# Nanobody contacts at a helix and loop site on a colicin D C-terminal domain-containing protein

A binder at this site has to meet two kinds of chemistry at once. A helical surface mixes leucine and isoleucine with polar side chains that need hydrogen-bond partners, while a neighbouring loop presents aromatic rings, exposed backbone and a positively charged arginine. The target is a colicin D C-terminal domain-containing protein from unclassified Microcoleaceae, possibly just one domain of it. All structures and binding outcomes here come from computer prediction, not from experiment.

Target sequence: MNFRKKSTPKKSKIIKSGKKCITKSGKKSRKHIKQSIKKRIYFQNKQLQEKFKHASDFGIQESWSLQNLTKFQIAIENHLQSSTTKVRRGTFRRMPVVHYFDPQTALNVFSDDKGYFISGWKLKENQLKAIIDTGNIGGG

Starting nanobody: QVQLVESGGGLVQAGGSLRLSCAASGFTIKDSIAAWYRQAPGKEREWVAAITDDGSDTKYADSVKGRFTISRDNAKNTVYLQMNSLKPEDTAVYYCYVIGGRGYWGQGTQVTVSA

Residues are numbered sequentially along each chain, not by an antibody scheme. Every edit is in the nanobody, and each mutant is built on and compared with the incumbent, the best design up to that point.

## The binding loops and the helical face

The first mutant combines I99V, G101A and G103Y in CDR3. I99 lies against target L69, T70 and Q73, G101 makes a backbone-to-backbone hydrogen bond with target F43, and the G103 backbone bonds to target E77. Predicted binding is far weaker, and no reliable complex emerges. Side chains in place of the glycines may disturb these close backbone contacts, although no single edit can be blamed.

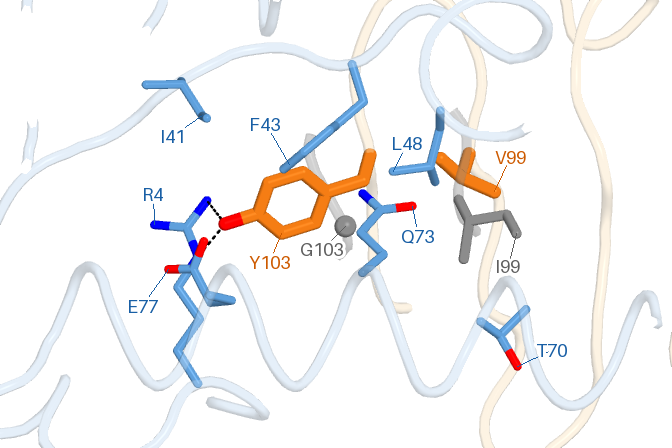
G103Y and I99V near target F43, L48, T70, Q73 and E77, with old side chains gray, new ones orange and target residues blue. Dashes in these pictures mark polar contacts in a single prediction; the description keeps to bonds found in a majority of the models.

S32N changes a CDR1 residue that only grazes target N45, and I99L reshapes the side chain facing target L69, T70 and Q73. Predicted binding is essentially unchanged, so the starting design stays. N32 remains peripheral, L99 additionally reaches target L48, and the G103 backbone gains a bond to target R40. The added contacts bring no evident benefit.

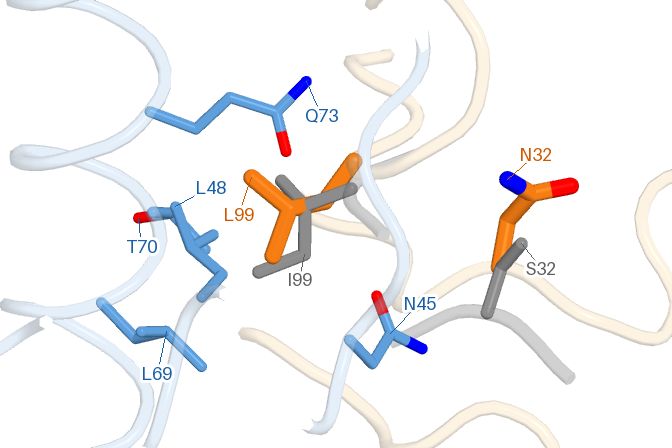
I99L and S32N with target N45, L48, L69, T70 and Q73.

Next come A35L, at a CDR1 position just brushing target T70, and G100M, where the CDR3 backbone bonds to target Q73. The mutant has weaker predicted binding and cannot be placed with confidence. Both edits add bulk where there may be little room.

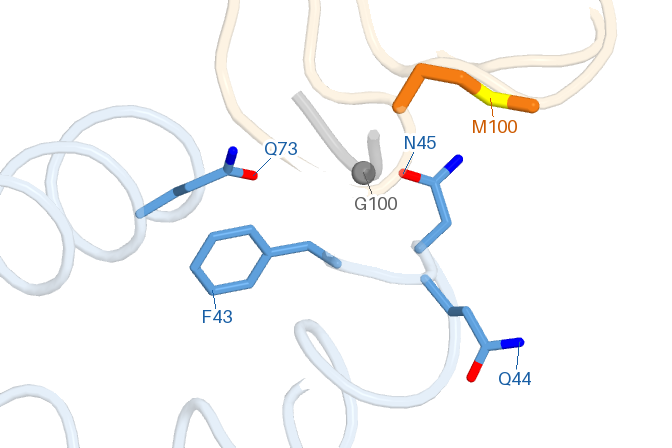
G100M, overlaid on the incumbent's pose, with target F43, Q44, N45 and Q73.

I51F enlarges a CDR2 residue in marginal contact with target L66. It is paired with Y97K, replacing a CDR3 tyrosine that covers target I74 and hydrogen bonds to target E77. Predicted binding weakens, with no dependable pose. Lysine could in principle pair with the glutamate, but it probably covers the isoleucine less well than a ring does.

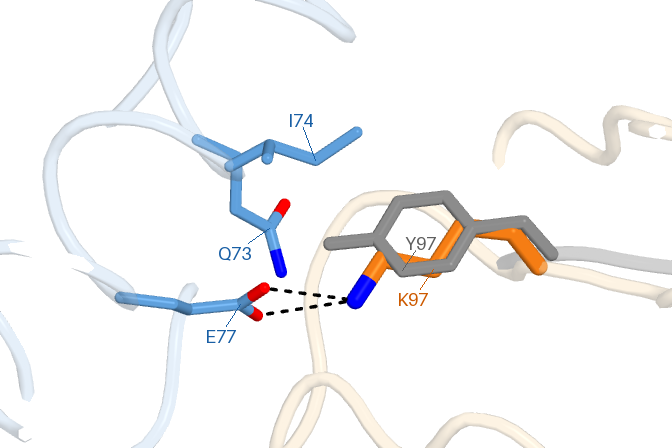
Y97K with target Q73, I74 and E77.

A50M and I99M put methionine at a CDR2 position touching target L66 and at the CDR3 position over target L69, T70 and Q73. Predicted binding holds about level, and the incumbent remains. M50 extends to target Q67 and M99 keeps the isoleucine's partners, but the pose shifts. New backbone bonds to target R40 appear as others go, including the bond from framework Y37 to target T70, so gains and losses may cancel.

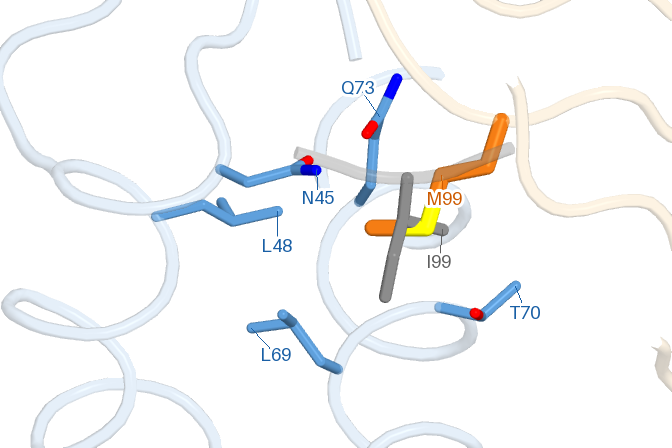
I99M with target N45, L48, L69, T70 and Q73.

## The CDR3 tip and the target loop

D31T alters a CDR1 residue whose backbone bonds to target N45. R102Y replaces a CDR3 arginine that rests on target R40 and Y42, close to the like charge of R40. Predicted binding is stronger, and both edits enter the incumbent. T31 keeps the backbone bond, while Y102 lies against target R40, I41 and Y42. Exchanging charge repulsion for aromatic packing is the likely explanation, though the edits are not tested separately.

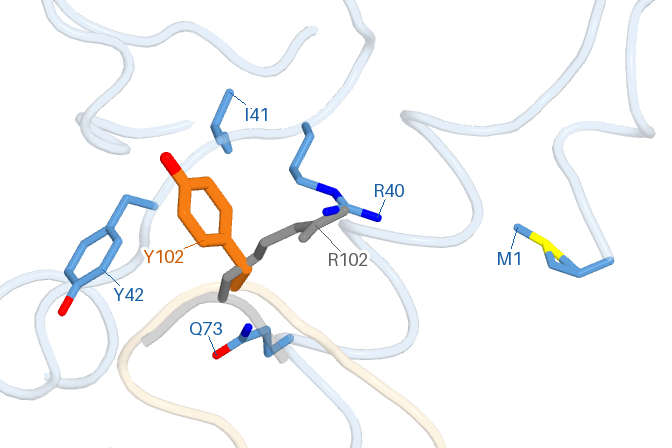
R102Y with target R40, I41, Y42 and Q73.

G100A, G101V and G103A give side chains to the CDR3 glycines. Their backbones bond to the target: G100 to Q73, G101 to F43 and now Q73, and G103 to E77. Predicted binding falls sharply, and the complex is uncertain. The loop may need glycine's small size or conformational freedom at one or more of these positions.

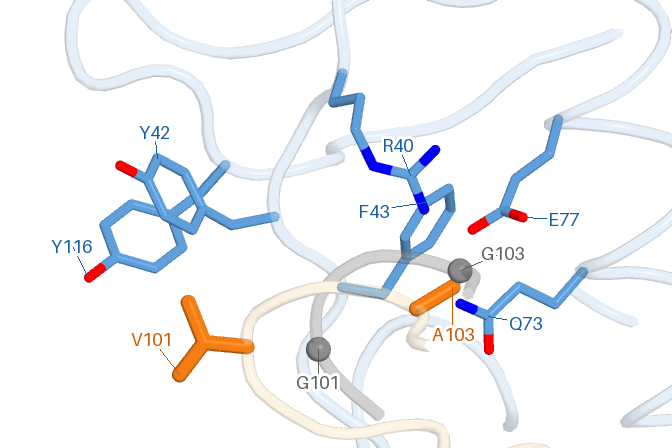
G101V and G103A with target R40, Y42, F43, Q73 and E77.

I99L returns, over target L69, T70 and Q73, this time with G101S at the backbone link to target F43 and Q73. The result is much weaker predicted binding, without a trustworthy pose. Because L99 was tolerated earlier, suspicion falls on S101, suggesting that even a small side chain is unwelcome there.

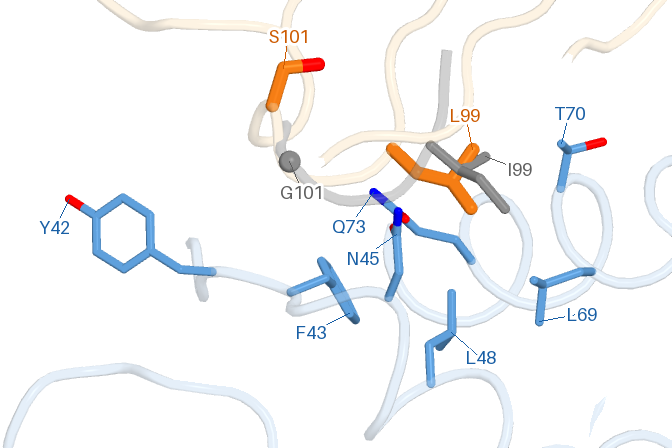
I99L and G101S with target Y42, F43, L48, L69, T70 and Q73.

I51P and K59R change CDR2 residues that respectively skim and press against target L66, while G101R alters the glycine bonded to target F43 and Q73. Predicted binding is far weaker, and no convincing arrangement is found. Losing G101 again is a plausible cause, though proline could also distort the CDR2 strand.

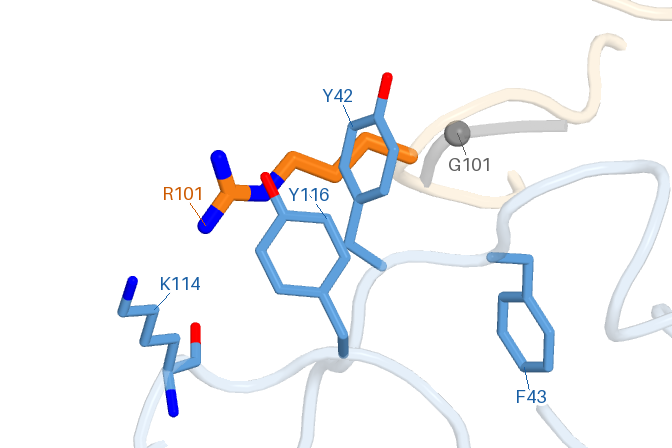
G101R, overlaid on the incumbent's pose, with target Y42, F43, K114 and Y116.

## The base of CDR3 and the hydrophobic patches

A50K and D57H alter CDR2, where A50 contacts target L66 and D57 scarcely reaches it. Y97N accompanies them, at the ring covering target I74. Predicted binding drops steeply, leaving the pose unresolved. A charge beside the leucine and a short amide over the isoleucine would both be poor matches for nonpolar surface.

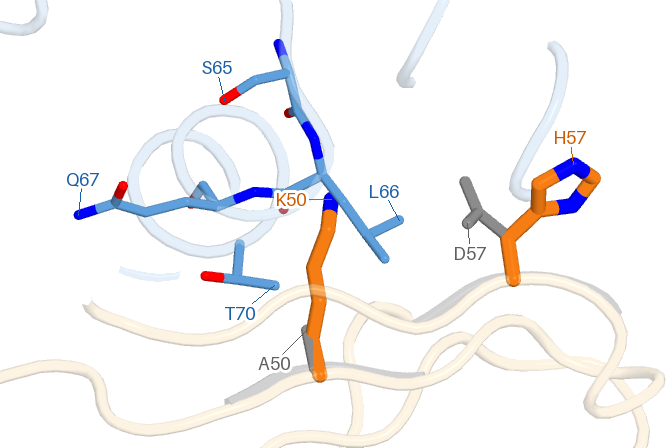
A50K and D57H, overlaid on the incumbent's pose, with target S65, L66, Q67 and T70.

The next mutant joins T31V, at the backbone bond to target N45, with Y97E, over target I74. It shows far weaker predicted binding and no reliable placement. Valine could still supply the backbone bond, so the glutamate is the likelier problem: it removes the ring and brings negative charge near target E77.

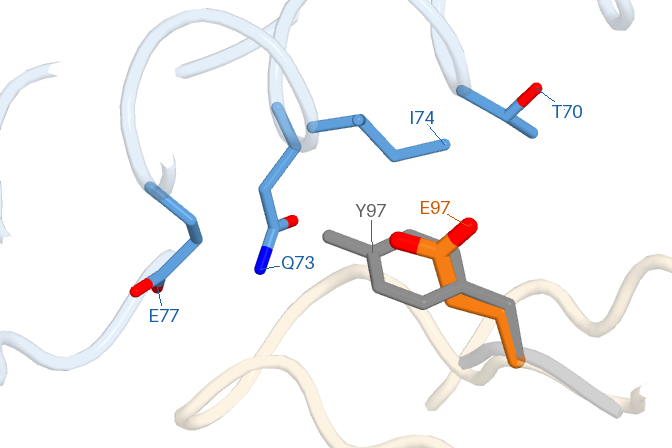
Y97E, overlaid on the incumbent's pose, with target T70, Q73, I74 and E77.

Y97D replaces the same ring on target I74, and G101F replaces the glycine bonded to target F43 and Q73. Here too predicted binding is much weaker and the complex ill defined. Either edit could suffice, since aspartate may be repelled by target E77 and phenylalanine may crowd the backbone pairing.

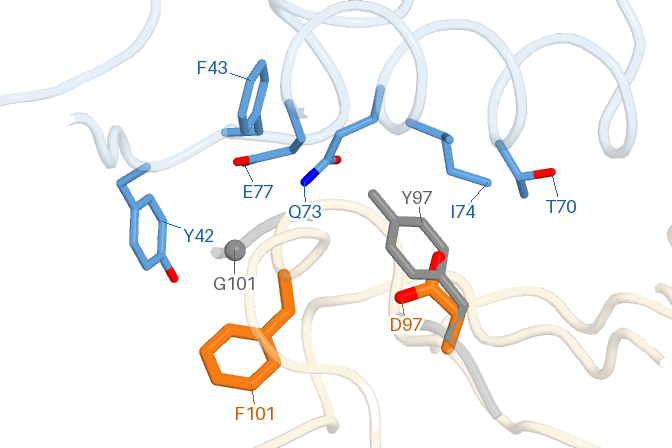
G101F and Y97D, overlaid on the incumbent's pose, with target Y42, F43, T70, Q73, I74 and E77.

## The CDR3 flanks and neighbouring loops

A50V, G103T and Y104Q change, respectively, the contact with target L66, the backbone bond to target E77 and a CDR3 ring resting on target R40. Predicted binding strengthens, and all three are carried forward. V50 stays on L66, T103 hydrogen bonds to target Q73 and lies against E77, and Q104 largely withdraws from R40. Nanobody Y97 also gains a bond to Q73, and D57 takes up contact with L66 as I33 loses it. Better pairing of Q73 may underlie the gain, though credit cannot be divided. Position 103 evidently accepts a side chain, which points to G101 in the earlier mutants that changed both.

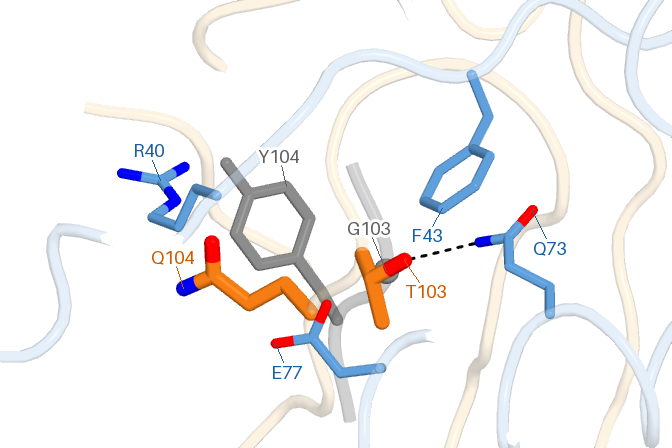
G103T and Y104Q with target R40, F43, Q73 and E77.

V98T changes a CDR3 residue whose backbone now bonds to target Q73, alongside I99L over target L69, T70 and Q73. Predicted binding is weaker. L99 again reaches target L48, but T98 loses the Q73 bond. Nanobody Y37 also parts from T70, and Y97 loses a bond to the backbone of target I74. Given the earlier tolerance of leucine, the polar threonine may be unsettling the base of the loop.

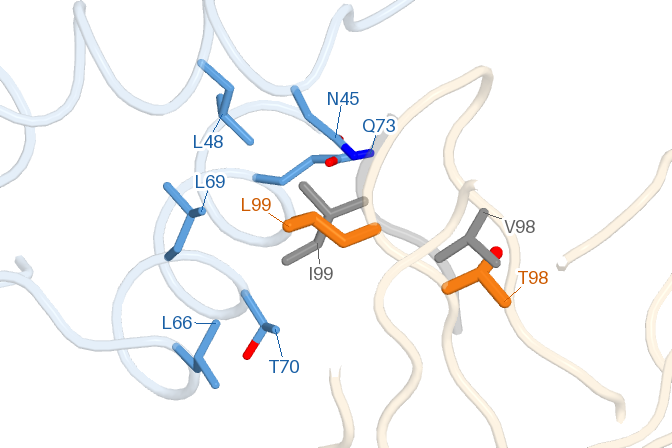
I99L and V98T with target N45, L48, L66, L69, T70 and Q73.

Y102I and T103L put aliphatic side chains in place of the ring on target R40, I41 and Y42 and the threonine on target Q73 and E77. The mutant binds more weakly in the prediction. I102 retains only Y42, L103 loses the Q73 bond and hardly meets E77, and nanobody G100 gives up a backbone bond to target N45. Hydrophobicity alone seems unable to replace a broad ring and a hydroxyl here.

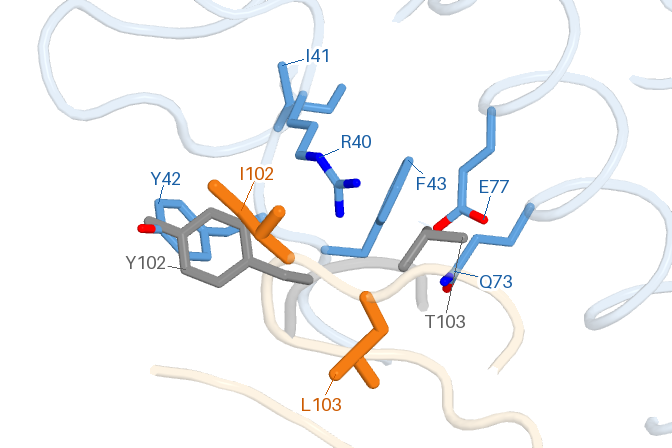
T103L and Y102I with target R40, I41, Y42, F43, Q73 and E77.

S32R lengthens the CDR1 residue grazing target N45, and T52S trims a CDR2 residue on target L66. Predicted binding is stronger, and both edits are kept. R32 only brushes target Y42, while S52 stays on L66. Nanobody I33 regains L66 and I99 reaches target L48, although Y37 packing on T70 and the G100 bond to N45 are lost. A subtle reseating may help, but the contacts offer no clear explanation.

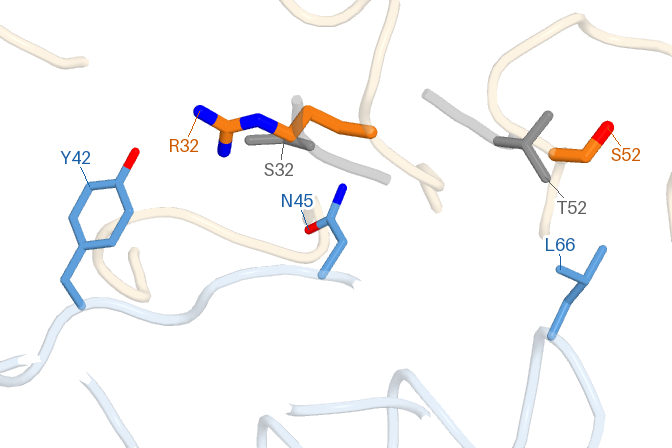
T52S and S32R with target Y42, N45 and L66.

## The assembled interface

The best design overall carries D31T, S32R, A50V, T52S, R102Y, G103T and Y104Q. Its predicted binding is far stronger than that of the starting nanobody, and its interface is modelled with confidence.

Final nanobody: QVQLVESGGGLVQAGGSLRLSCAASGFTIKTRIAAWYRQAPGKEREWVAVISDDGSDTKYADSVKGRFTISRDNAKNTVYLQMNSLKPEDTAVYYCYVIGGYTQWGQGTQVTVSA

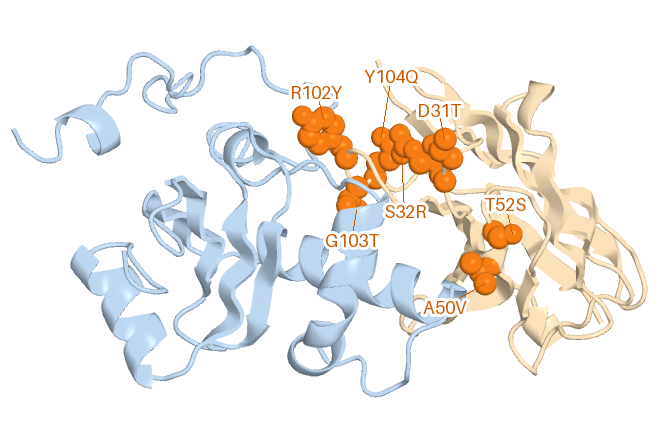
The whole final complex, with the target pale blue, the nanobody pale orange and side chains that differ from the start as orange spheres.

On the target's helical face, the predictions favor nonpolar cover with well-placed hydrogen bonds. Nanobody Y97, with framework Y37 and W105, covers target I74, while Y37 bonds to target T70 and W47 meets target Q67. Position 99 suits a hydrophobic chain against target L48 and L69, with no clear advantage for leucine or methionine over isoleucine. Target L66 is met by I33 and compact CDR2 residues such as V50 and S52. Target Q73 gathers hydrogen bonds from the side chains of Y97 and T103 and the backbones of V98 and G100.

At the target loop, the predictions favor glycine at nanobody position 101 for backbone pairing with target F43, and an uncharged aromatic at 102 across target R40, I41 and Y42. They disfavor positive charge at 102, aliphatic replacements for the Y102 and T103 pair, side chains at 100 or 101, threonine at 98, and charged or short polar residues at 97. Since every mutant combines edits, these preferences remain inferences, best supported at positions 97 and 101.